Engineer: The antibody covers a helix face and the neighboring loop and strand of our target, a TonB C-terminal domain-containing protein from unclassified Candidatus Hydrogenedentes.

The target is: MARTPVRAERSEAKIVERLPTELDVWGSLVQRKVERLWVVPGGIALDAEETTAEVSFVVDRDGNLVGDPIIIKHASDLRLGESGLRAILLAAPFPPLPESFARSQQRVVYGFSLHR

The starting Fv, numbered sequentially along each chain, is: VH: QVQLVQSGGEVKKPGASVKVSCKASGYAFLNYGISWVRQAPGQGLEWMGWINGYSGSTNYEQKFQGRVTMTTDTSTGTAYMELRSLTSDDTAVYYCARWLILGSSGSTSSIMTVWGQGTTVTVSS VL: DIQLTQSPDSLAVSLGERATINCKSSQSLLNSDDKLNILAWYQQKPGQPPKLLIYWASKRRSGVPDRFSGSGSGTDFTLTISSLQAEDVAVYYCQQSLSLPPTFGGGTKVDIK

Predicted structure:
Amino acid sequence: MARTPVRAERSEAKIVERLPTELDVWGSLVQRKVERLWVVPGGIALDAEETTAEVSFVVDRDGNLVGDPIIIKHASDLRLGESGLRAILLAAPFPPLPESFARSQQRVVYGFSLHR
Amino acid sequence: QVQLVQSGGEVKKPGASVKVSCKASGYAFLNYGISWVRQAPGQGLEWMGWINGYSGSTNYEQKFQGRVTMTTDTSTGTAYMELRSLTSDDTAVYYCARWLILGSSGSTSSIMTVWGQGTTVTVSS
Amino acid sequence: DIQLTQSPDSLAVSLGERATINCKSSQSLLNSDDKLNILAWYQQKPGQPPKLLIYWASKRRSGVPDRFSGSGSGTDFTLTISSLQAEDVAVYYCQQSLSLPPTFGGGTKVDIK
Repeated sequence: MARTPVRAERSEAKIVERLPTELDVWGSLVQRKVERLWVVPGGIALDAEETTAEVSFVVDRDGNLVGDPIIIKHASDLRLGESGLRAILLAAPFPPLPESFARSQQRVVYGFSLHR
Repeated sequence: QVQLVQSGGEVKKPGASVKVSCKASGYAFLNYGISWVRQAPGQGLEWMGWINGYSGSTNYEQKFQGRVTMTTDTSTGTAYMELRSLTSDDTAVYYCARWLILGSSGSTSSIMTVWGQGTTVTVSS
Repeated sequence: DIQLTQSPDSLAVSLGERATINCKSSQSLLNSDDKLNILAWYQQKPGQPPKLLIYWASKRRSGVPDRFSGSGSGTDFTLTISSLQAEDVAVYYCQQSLSLPPTFGGGTKVDIK
């Protein structure tokens, strides 16, 4: 007998670590790109109100990933973080950092959540 | 910085065993798998097996089934590969490599992004 | 098991010229779930471990120079070095990871002509 899939009522993918204010528009562009590419895994058990995985990555001035993204927080089902990592890899390269931004690189922490 | 550092080279006699260590750093060890790949002198790459860093589950290539054991020590972030009943055909450089995580499929997770420096095992009488 | 056949076994290319390496799979490497071809390319220089260049057939790993590109789908794949540099002298391997066991091609040695 096939297992009944667990139903999430809401999914959300967003930047969860505050960015410098100069990056507000840039952050919105990043979120739009990642949201289009995130395939939400089905069948994840929701034994709490919320389950979240987090992926950390670094972007250079041209929008390229610096090194590999890292899952820094897993949900109880590992497939959530893996789906997020895949979305980040597919989304790269990101939009370039604004020319006015002083740093050459920016760390991003991205959350991938399912809610009841 | 993600890094895999392997134990030093070894010289063994036929019939002996070898255990190679692979110390991981710079990432959450439990989040990734480790593959072991060997390369005989002048030859190509040969996948030996993998171990899931979280569950400890293993998958061995058929020719090594029964001779190889892959384990982890999660407290130190170290993977181990033990190969028993060595013959001269086992002379090779042995590599560990961390996976690129791609969904829940075990095979797609075994693309190897970071490699250890290699451990030379020489089996001679 | 899925067999990968690389061609040629070796090639020599003048500096600045294009090098083309082929990898043919005995079965399609297309993952139907996400439509990605689960094929990787590695570079191995003498005395060094392999280095991942390309995954999913065409996705260049961060830090890999733009002169490296991957293409192809299904059973036929190509690694192209658009302008060969001296540091590109190496053996190149394709690897499938669609099904167990993961398998490698036999390698292609690239030298300067």

Analyst: That surface mixes the target's hydrophobic Ile70, Leu85, Leu89 and Leu90 with charged Asp68, Glu82 and Arg86. Every structure and effect here comes from computing and comparing interfaces, not from measurement.

Engineer: What does heavy L100I do in CDR-H3?

Analyst: Predicted affinity decreases sharply. Heavy Leu100 rests against target Leu89, while the variant has no reliable pose. Isoleucine branches nearer the backbone, which may fit poorly in these surroundings.

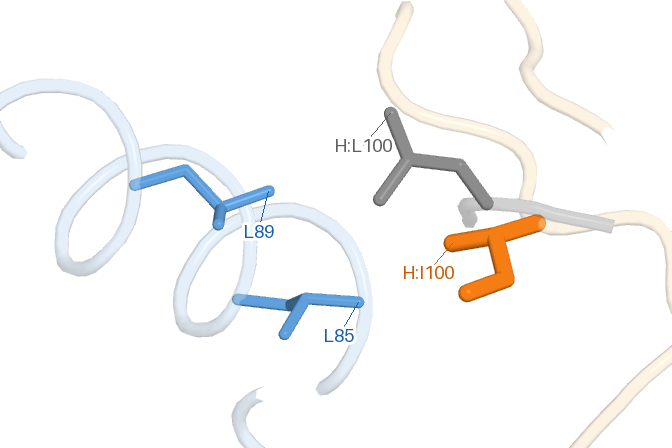
Heavy L100I beside target Leu85 and Leu89, with the old side chain gray, the new one orange and target residues blue. These views use one predicted model apiece and draw its polar contacts as dashes; a bond that most other predictions lack is treated as absent in the text.

Engineer: And light L36F in CDR-L1?

Analyst: The calculation strongly disfavors it. Light Leu36 only grazes target Arg86 and Leu90. The larger ring may be hard to accommodate, but the variant's placement is too uncertain to tell.

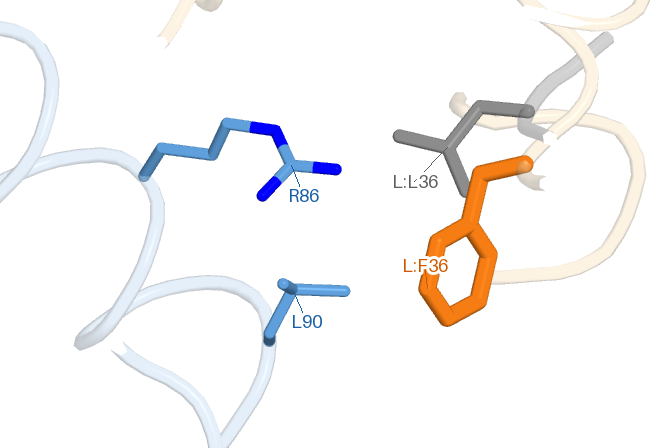
Light L36F with target Arg86 and Leu90.

Engineer: What about heavy V114I in CDR-H3?

Analyst: Predicted affinity is essentially unchanged, so the parent stays. Heavy Val114's faint contact with target Asp68 disappears, while the backbone of heavy Gly103 gains a hydrogen bond to target Glu82.

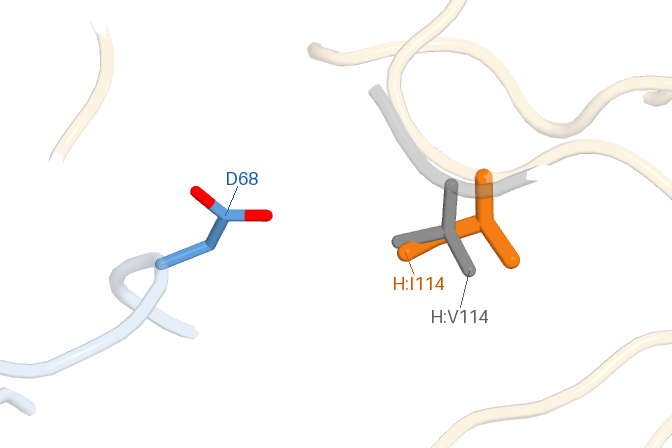
Heavy V114I with target Asp68.

Engineer: How does heavy N31K in CDR-H1 fare?

Analyst: Predicted affinity increases, and this becomes the parent. Heavy Asn31 hydrogen-bonds to target His74 and the Ile71 backbone, whereas lysine merely brushes target Ile71 and Ile72. The benefit may lie elsewhere: heavy Tyr32 now meets target Ile70, and target Asp68 gains packing from heavy Leu100 and a hydrogen bond from heavy Thr113.

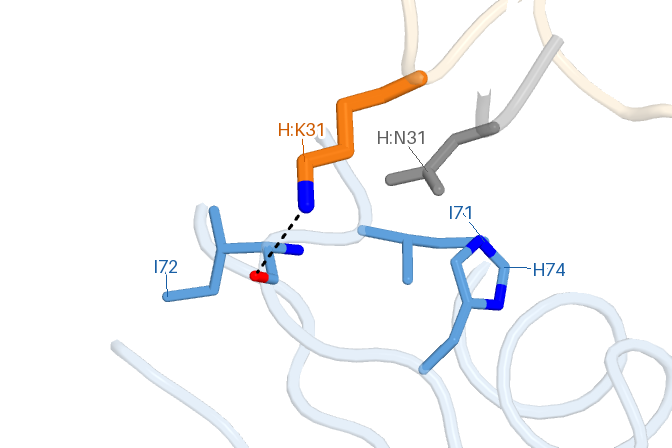
Heavy N31K with target Ile71, Ile72 and His74.

Engineer: Suppose heavy Y32F, G103N and G106S come with light D34T?

Analyst: The calculation favors the set, which is carried forward. Heavy Phe32 loses tyrosine's hydrogen bond to the target Pro69 backbone and its contact with Ile70. Light Thr34 still lies against target Arg86, without aspartate's salt bridge. Heavy position 103 still skims target Glu82, and heavy 106 makes no lasting contact. These changes don't explain the gain or single out a substitution.

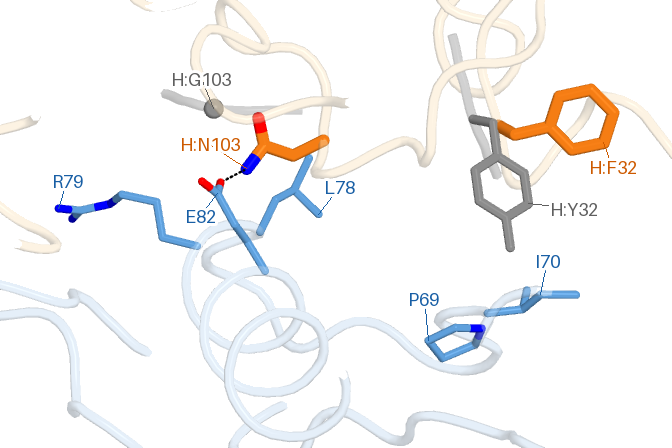
Heavy Y32F and G103N with target Pro69, Ile70, Leu78, Arg79 and Glu82.

Engineer: What does heavy L100I do on this parent?

Analyst: Predicted affinity decreases. Isoleucine keeps the contact with target Asp68 and adds Leu85, and the heavy Ser104 backbone bonds to target Glu82. However, heavy Tyr27 leaves target Ile70, possibly outweighing those gains.

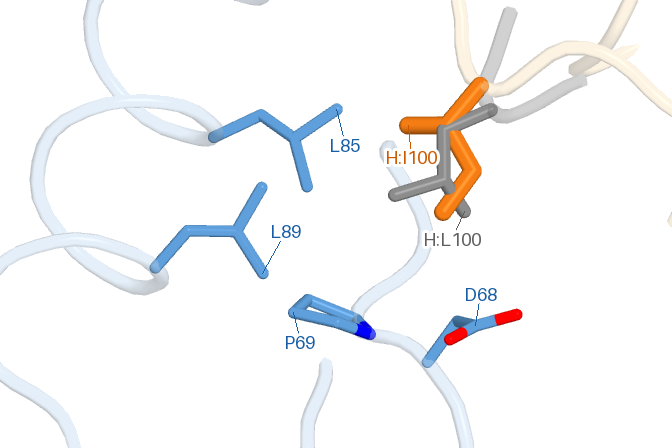
Heavy L100I with target Asp68, Pro69, Leu85 and Leu89.

Engineer: And heavy R98E and L100I with light T34D and K59S?

Analyst: That variant is heavily disfavored by the calculation and has no dependable pose. In the parent, heavy Arg98 forms a salt bridge with target Asp68, which heavy Leu100 also touches. Light Thr34 meets target Arg86, and light Lys59 hydrogen-bonds to the backbone of target Leu89, Leu90 and Ala92. Glutamate could repel Asp68 and serine may be too short for those bonds, but neither is tested alone.

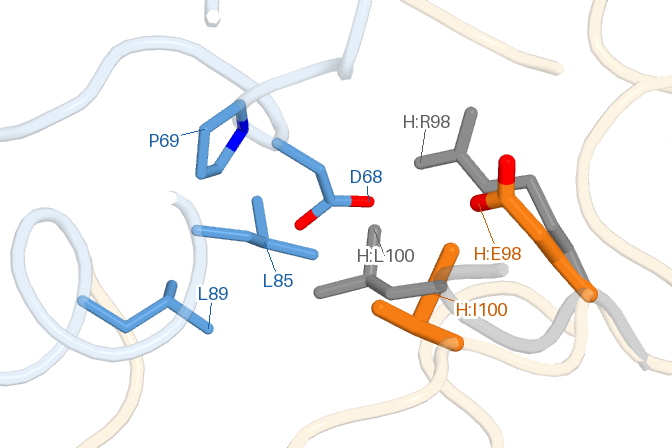
Heavy L100I and R98E, laid onto the parent's pose, with target Asp68, Pro69, Leu85 and Leu89.

Engineer: What happens with light Y55R, in the framework?

Analyst: It lowers predicted affinity. Arginine presses more closely on target Leu89 than tyrosine does, but light Lys59 loses its bond to that residue's backbone. Another positive charge nearby may disturb the lysine.

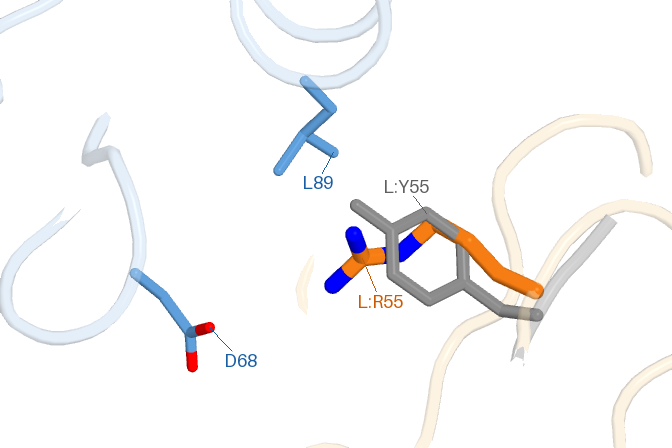
Light Y55R with target Asp68 and Leu89.

Engineer: How about heavy S104M with light Y55K, W56I and S62M?

Analyst: Predicted affinity falls steeply, and the variant cannot be placed reliably. In the parent, light Trp56 covers target Arg86, Leu89 and Leu90, and light Ser62 bonds to the target Leu65 backbone. Heavy Ser104 and light Tyr55 just graze target Leu78 and Leu89, respectively. Losing the broad tryptophan ring is a plausible cause, though not an isolated one.

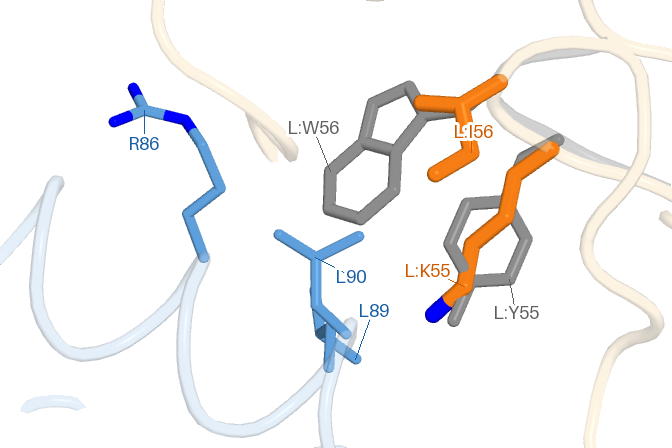
Light W56I and Y55K, laid onto the parent's pose, with target Arg86, Leu89 and Leu90.

Engineer: What of heavy K31S, N103Y, T113K and V114Y?

Analyst: The calculation disfavors them. Heavy Lys113 replaces threonine's hydrogen bond to target Asp68 with a salt bridge, while the other substituted positions touch little or nothing. The pose shifts: heavy Ser104 gains a bond to target Glu82, but target Asp68 loses heavy Leu100 and its salt bridge to light Arg61, and target Ile70 loses heavy Tyr27. The new charge pair may come at the expense of existing contacts.

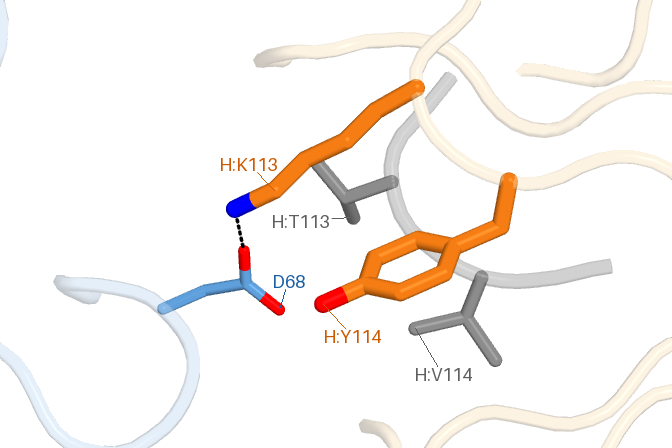
Heavy T113K and V114Y with target Asp68.

Engineer: And light I38E in CDR-L1?

Analyst: Predicted affinity increases, giving a new parent. Neither side chain holds a steady contact with the target, but heavy Ser104 gains a hydrogen bond to target Glu82. The effect may be indirect, through loop positioning or longer-range attraction to target Arg86.

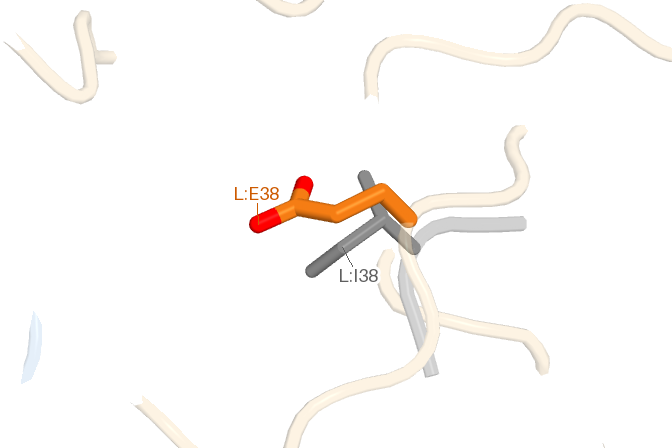
Light I38E, with no target residue close enough to draw.

Engineer: What comes of heavy A28P, Y54S, S57N and L100I together?

Analyst: They are favored by the calculation and enter the parent. Heavy Pro28 takes over from Tyr27 against target Ile70, and heavy Ile100 trades target Leu89 for Leu85 while keeping Asp68. Heavy Lys31 bonds to the target Ile71 backbone, and heavy Phe32 reaches target Asp68. In CDR-H2, Ser54 gives up target His74 and Leu78, and position 57 remains out of contact. Light Lys59 loses its bond to target Leu89. Since L100I alone lowers predicted affinity in earlier parents, its surroundings probably accommodate or offset it here.

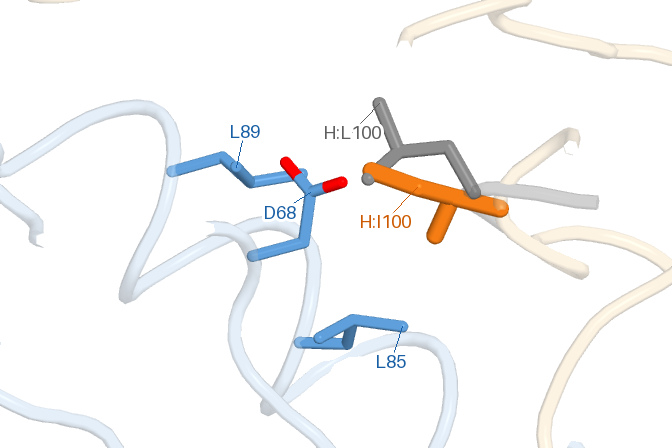
Heavy L100I with target Asp68, Leu85 and Leu89.

Engineer: How do light T34L, L36Y, Y55L and S62D fare?

Analyst: Predicted affinity decreases greatly. Light Tyr36 bonds to the target Leu37 backbone and lies against Val39, Arg86 and Leu90. Light Leu34 loosens on target Arg86, while light positions 55 and 62 keep their contacts. The binder moves, pairing light Glu38 with target Arg86 and heavy Ile101 with target Glu82 and Leu85. However, heavy Lys31 loses target Ile71, and heavy Phe32 and Ile100 lose target Asp68. Gains on the helix apparently cannot repay those losses.

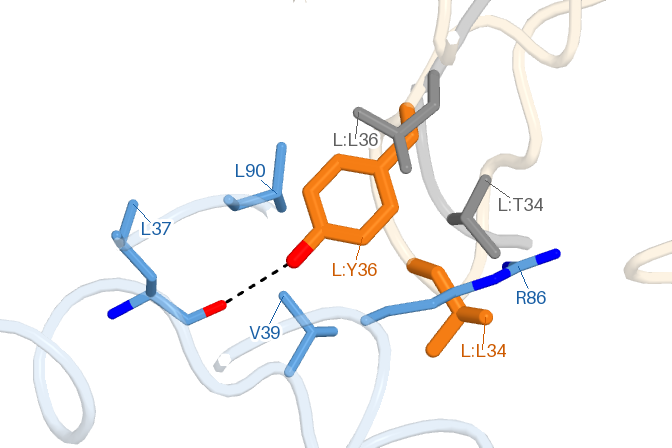
Light L36Y and T34L with target Leu37, Val39, Arg86 and Leu90.

Engineer: What does heavy T113I do in CDR-H3?

Analyst: The calculation strongly disfavors it. Isoleucine lacks the hydroxyl that bonds to target Asp68, and that contact vanishes. The pose changes, pulling heavy Pro28 and Lys31 off the target strand, although heavy Lys31 finds target Leu78 and light Ser62 bonds to the target Gly67 backbone. Threonine probably helps anchor the binder's orientation.

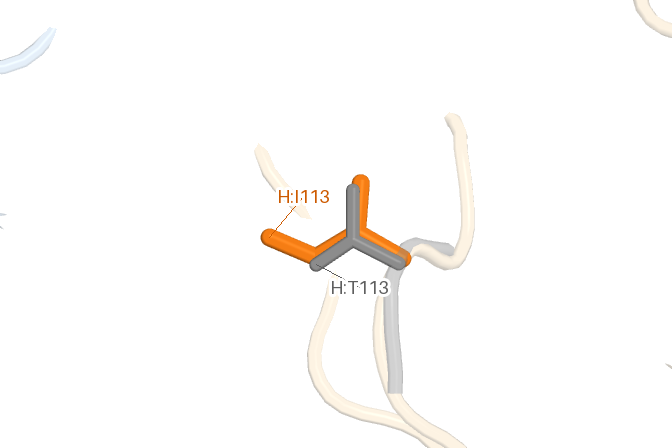
Heavy T113I, with the parent laid onto the new pose and no target residue close enough to draw.

Engineer: And heavy P28T, I100L, L102W and S104P?

Analyst: Predicted affinity drops. Heavy Thr28 loses target Ile70, and heavy Leu100 swaps target Leu85 for Leu89. Heavy Trp102 and Pro104 both settle on target Leu78, giving up leucine's contacts with target Leu85, Arg86 and Leu89 and serine's hydrogen bonds to Glu82. Heavy Ile101 and Asn103 pick up helix contacts, but heavy Lys31 leaves the strand and heavy Phe32 leaves target Asp68. No single substitution can be blamed.

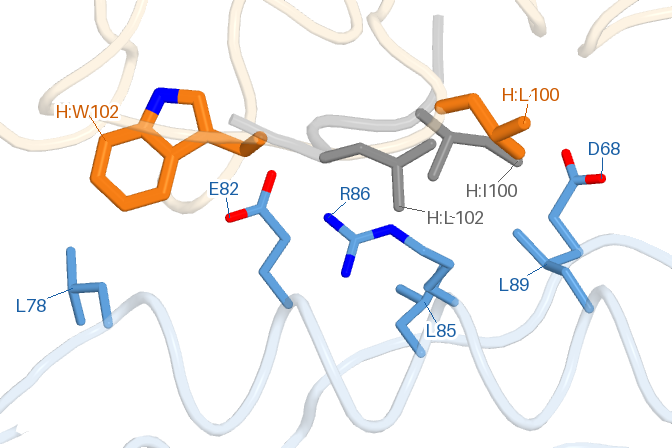
Heavy L102W and I100L with target Asp68, Leu78, Glu82, Leu85, Arg86 and Leu89.

Engineer: Which design comes out best overall?

Analyst: The one carrying heavy A28P, N31K, Y32F, Y54S, S57N, L100I, G103N and G106S with light D34T and I38E. Its modelled interface is confident, and its predicted affinity is far above the start's.

Its sequence is: VH: QVQLVQSGGEVKKPGASVKVSCKASGYPFLKFGISWVRQAPGQGLEWMGWINGSSGNTNYEQKFQGRVTMTTDTSTGTAYMELRSLTSDDTAVYYCARWIILNSSSSTSSIMTVWGQGTTVTVSS VL: DIQLTQSPDSLAVSLGERATINCKSSQSLLNSDTKLNELAWYQQKPGQPPKLLIYWASKRRSGVPDRFSGSGSGTDFTLTISSLQAEDVAVYYCQQSLSLPPTFGGGTKVDIK

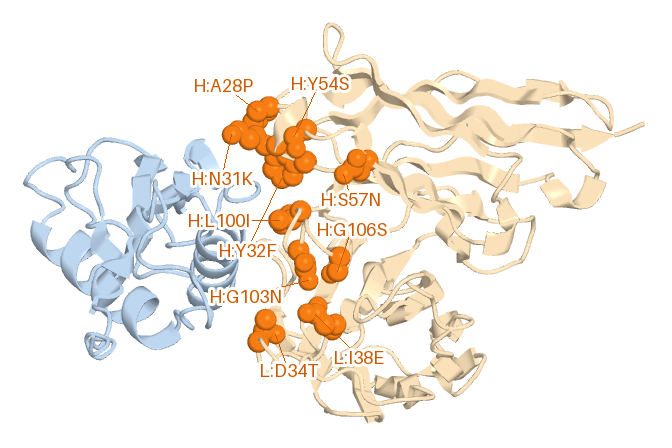
The final complex, with the target pale blue, the binder pale orange and side chains that differ from the start as orange spheres.

Engineer: So what does this target want from a binder?

Analyst: The predictions favor surrounding target Asp68 with positive charges from heavy Arg98 and light Arg61, a hydroxyl from heavy Thr113, and nonpolar packing from heavy Phe32 and Ile100. On the strand, they favor heavy Pro28 and Lys31 against target Ile70, with a hydrogen bond to the Ile71 backbone.

The target helix's leucines suit hydrophobic heavy Leu102 and aromatic light Trp56. Polar groups hold the edges: heavy Ser104 at target Glu82, and light Lys59 and Ser62 on the target backbone.

The calculation disfavors isoleucine at heavy 113, arginine at light 55, phenylalanine at light 36, and heavy L100I as a lone substitution. Above all, it argues against gaining contacts elsewhere by loosening the hold on target Asp68 and the adjoining strand.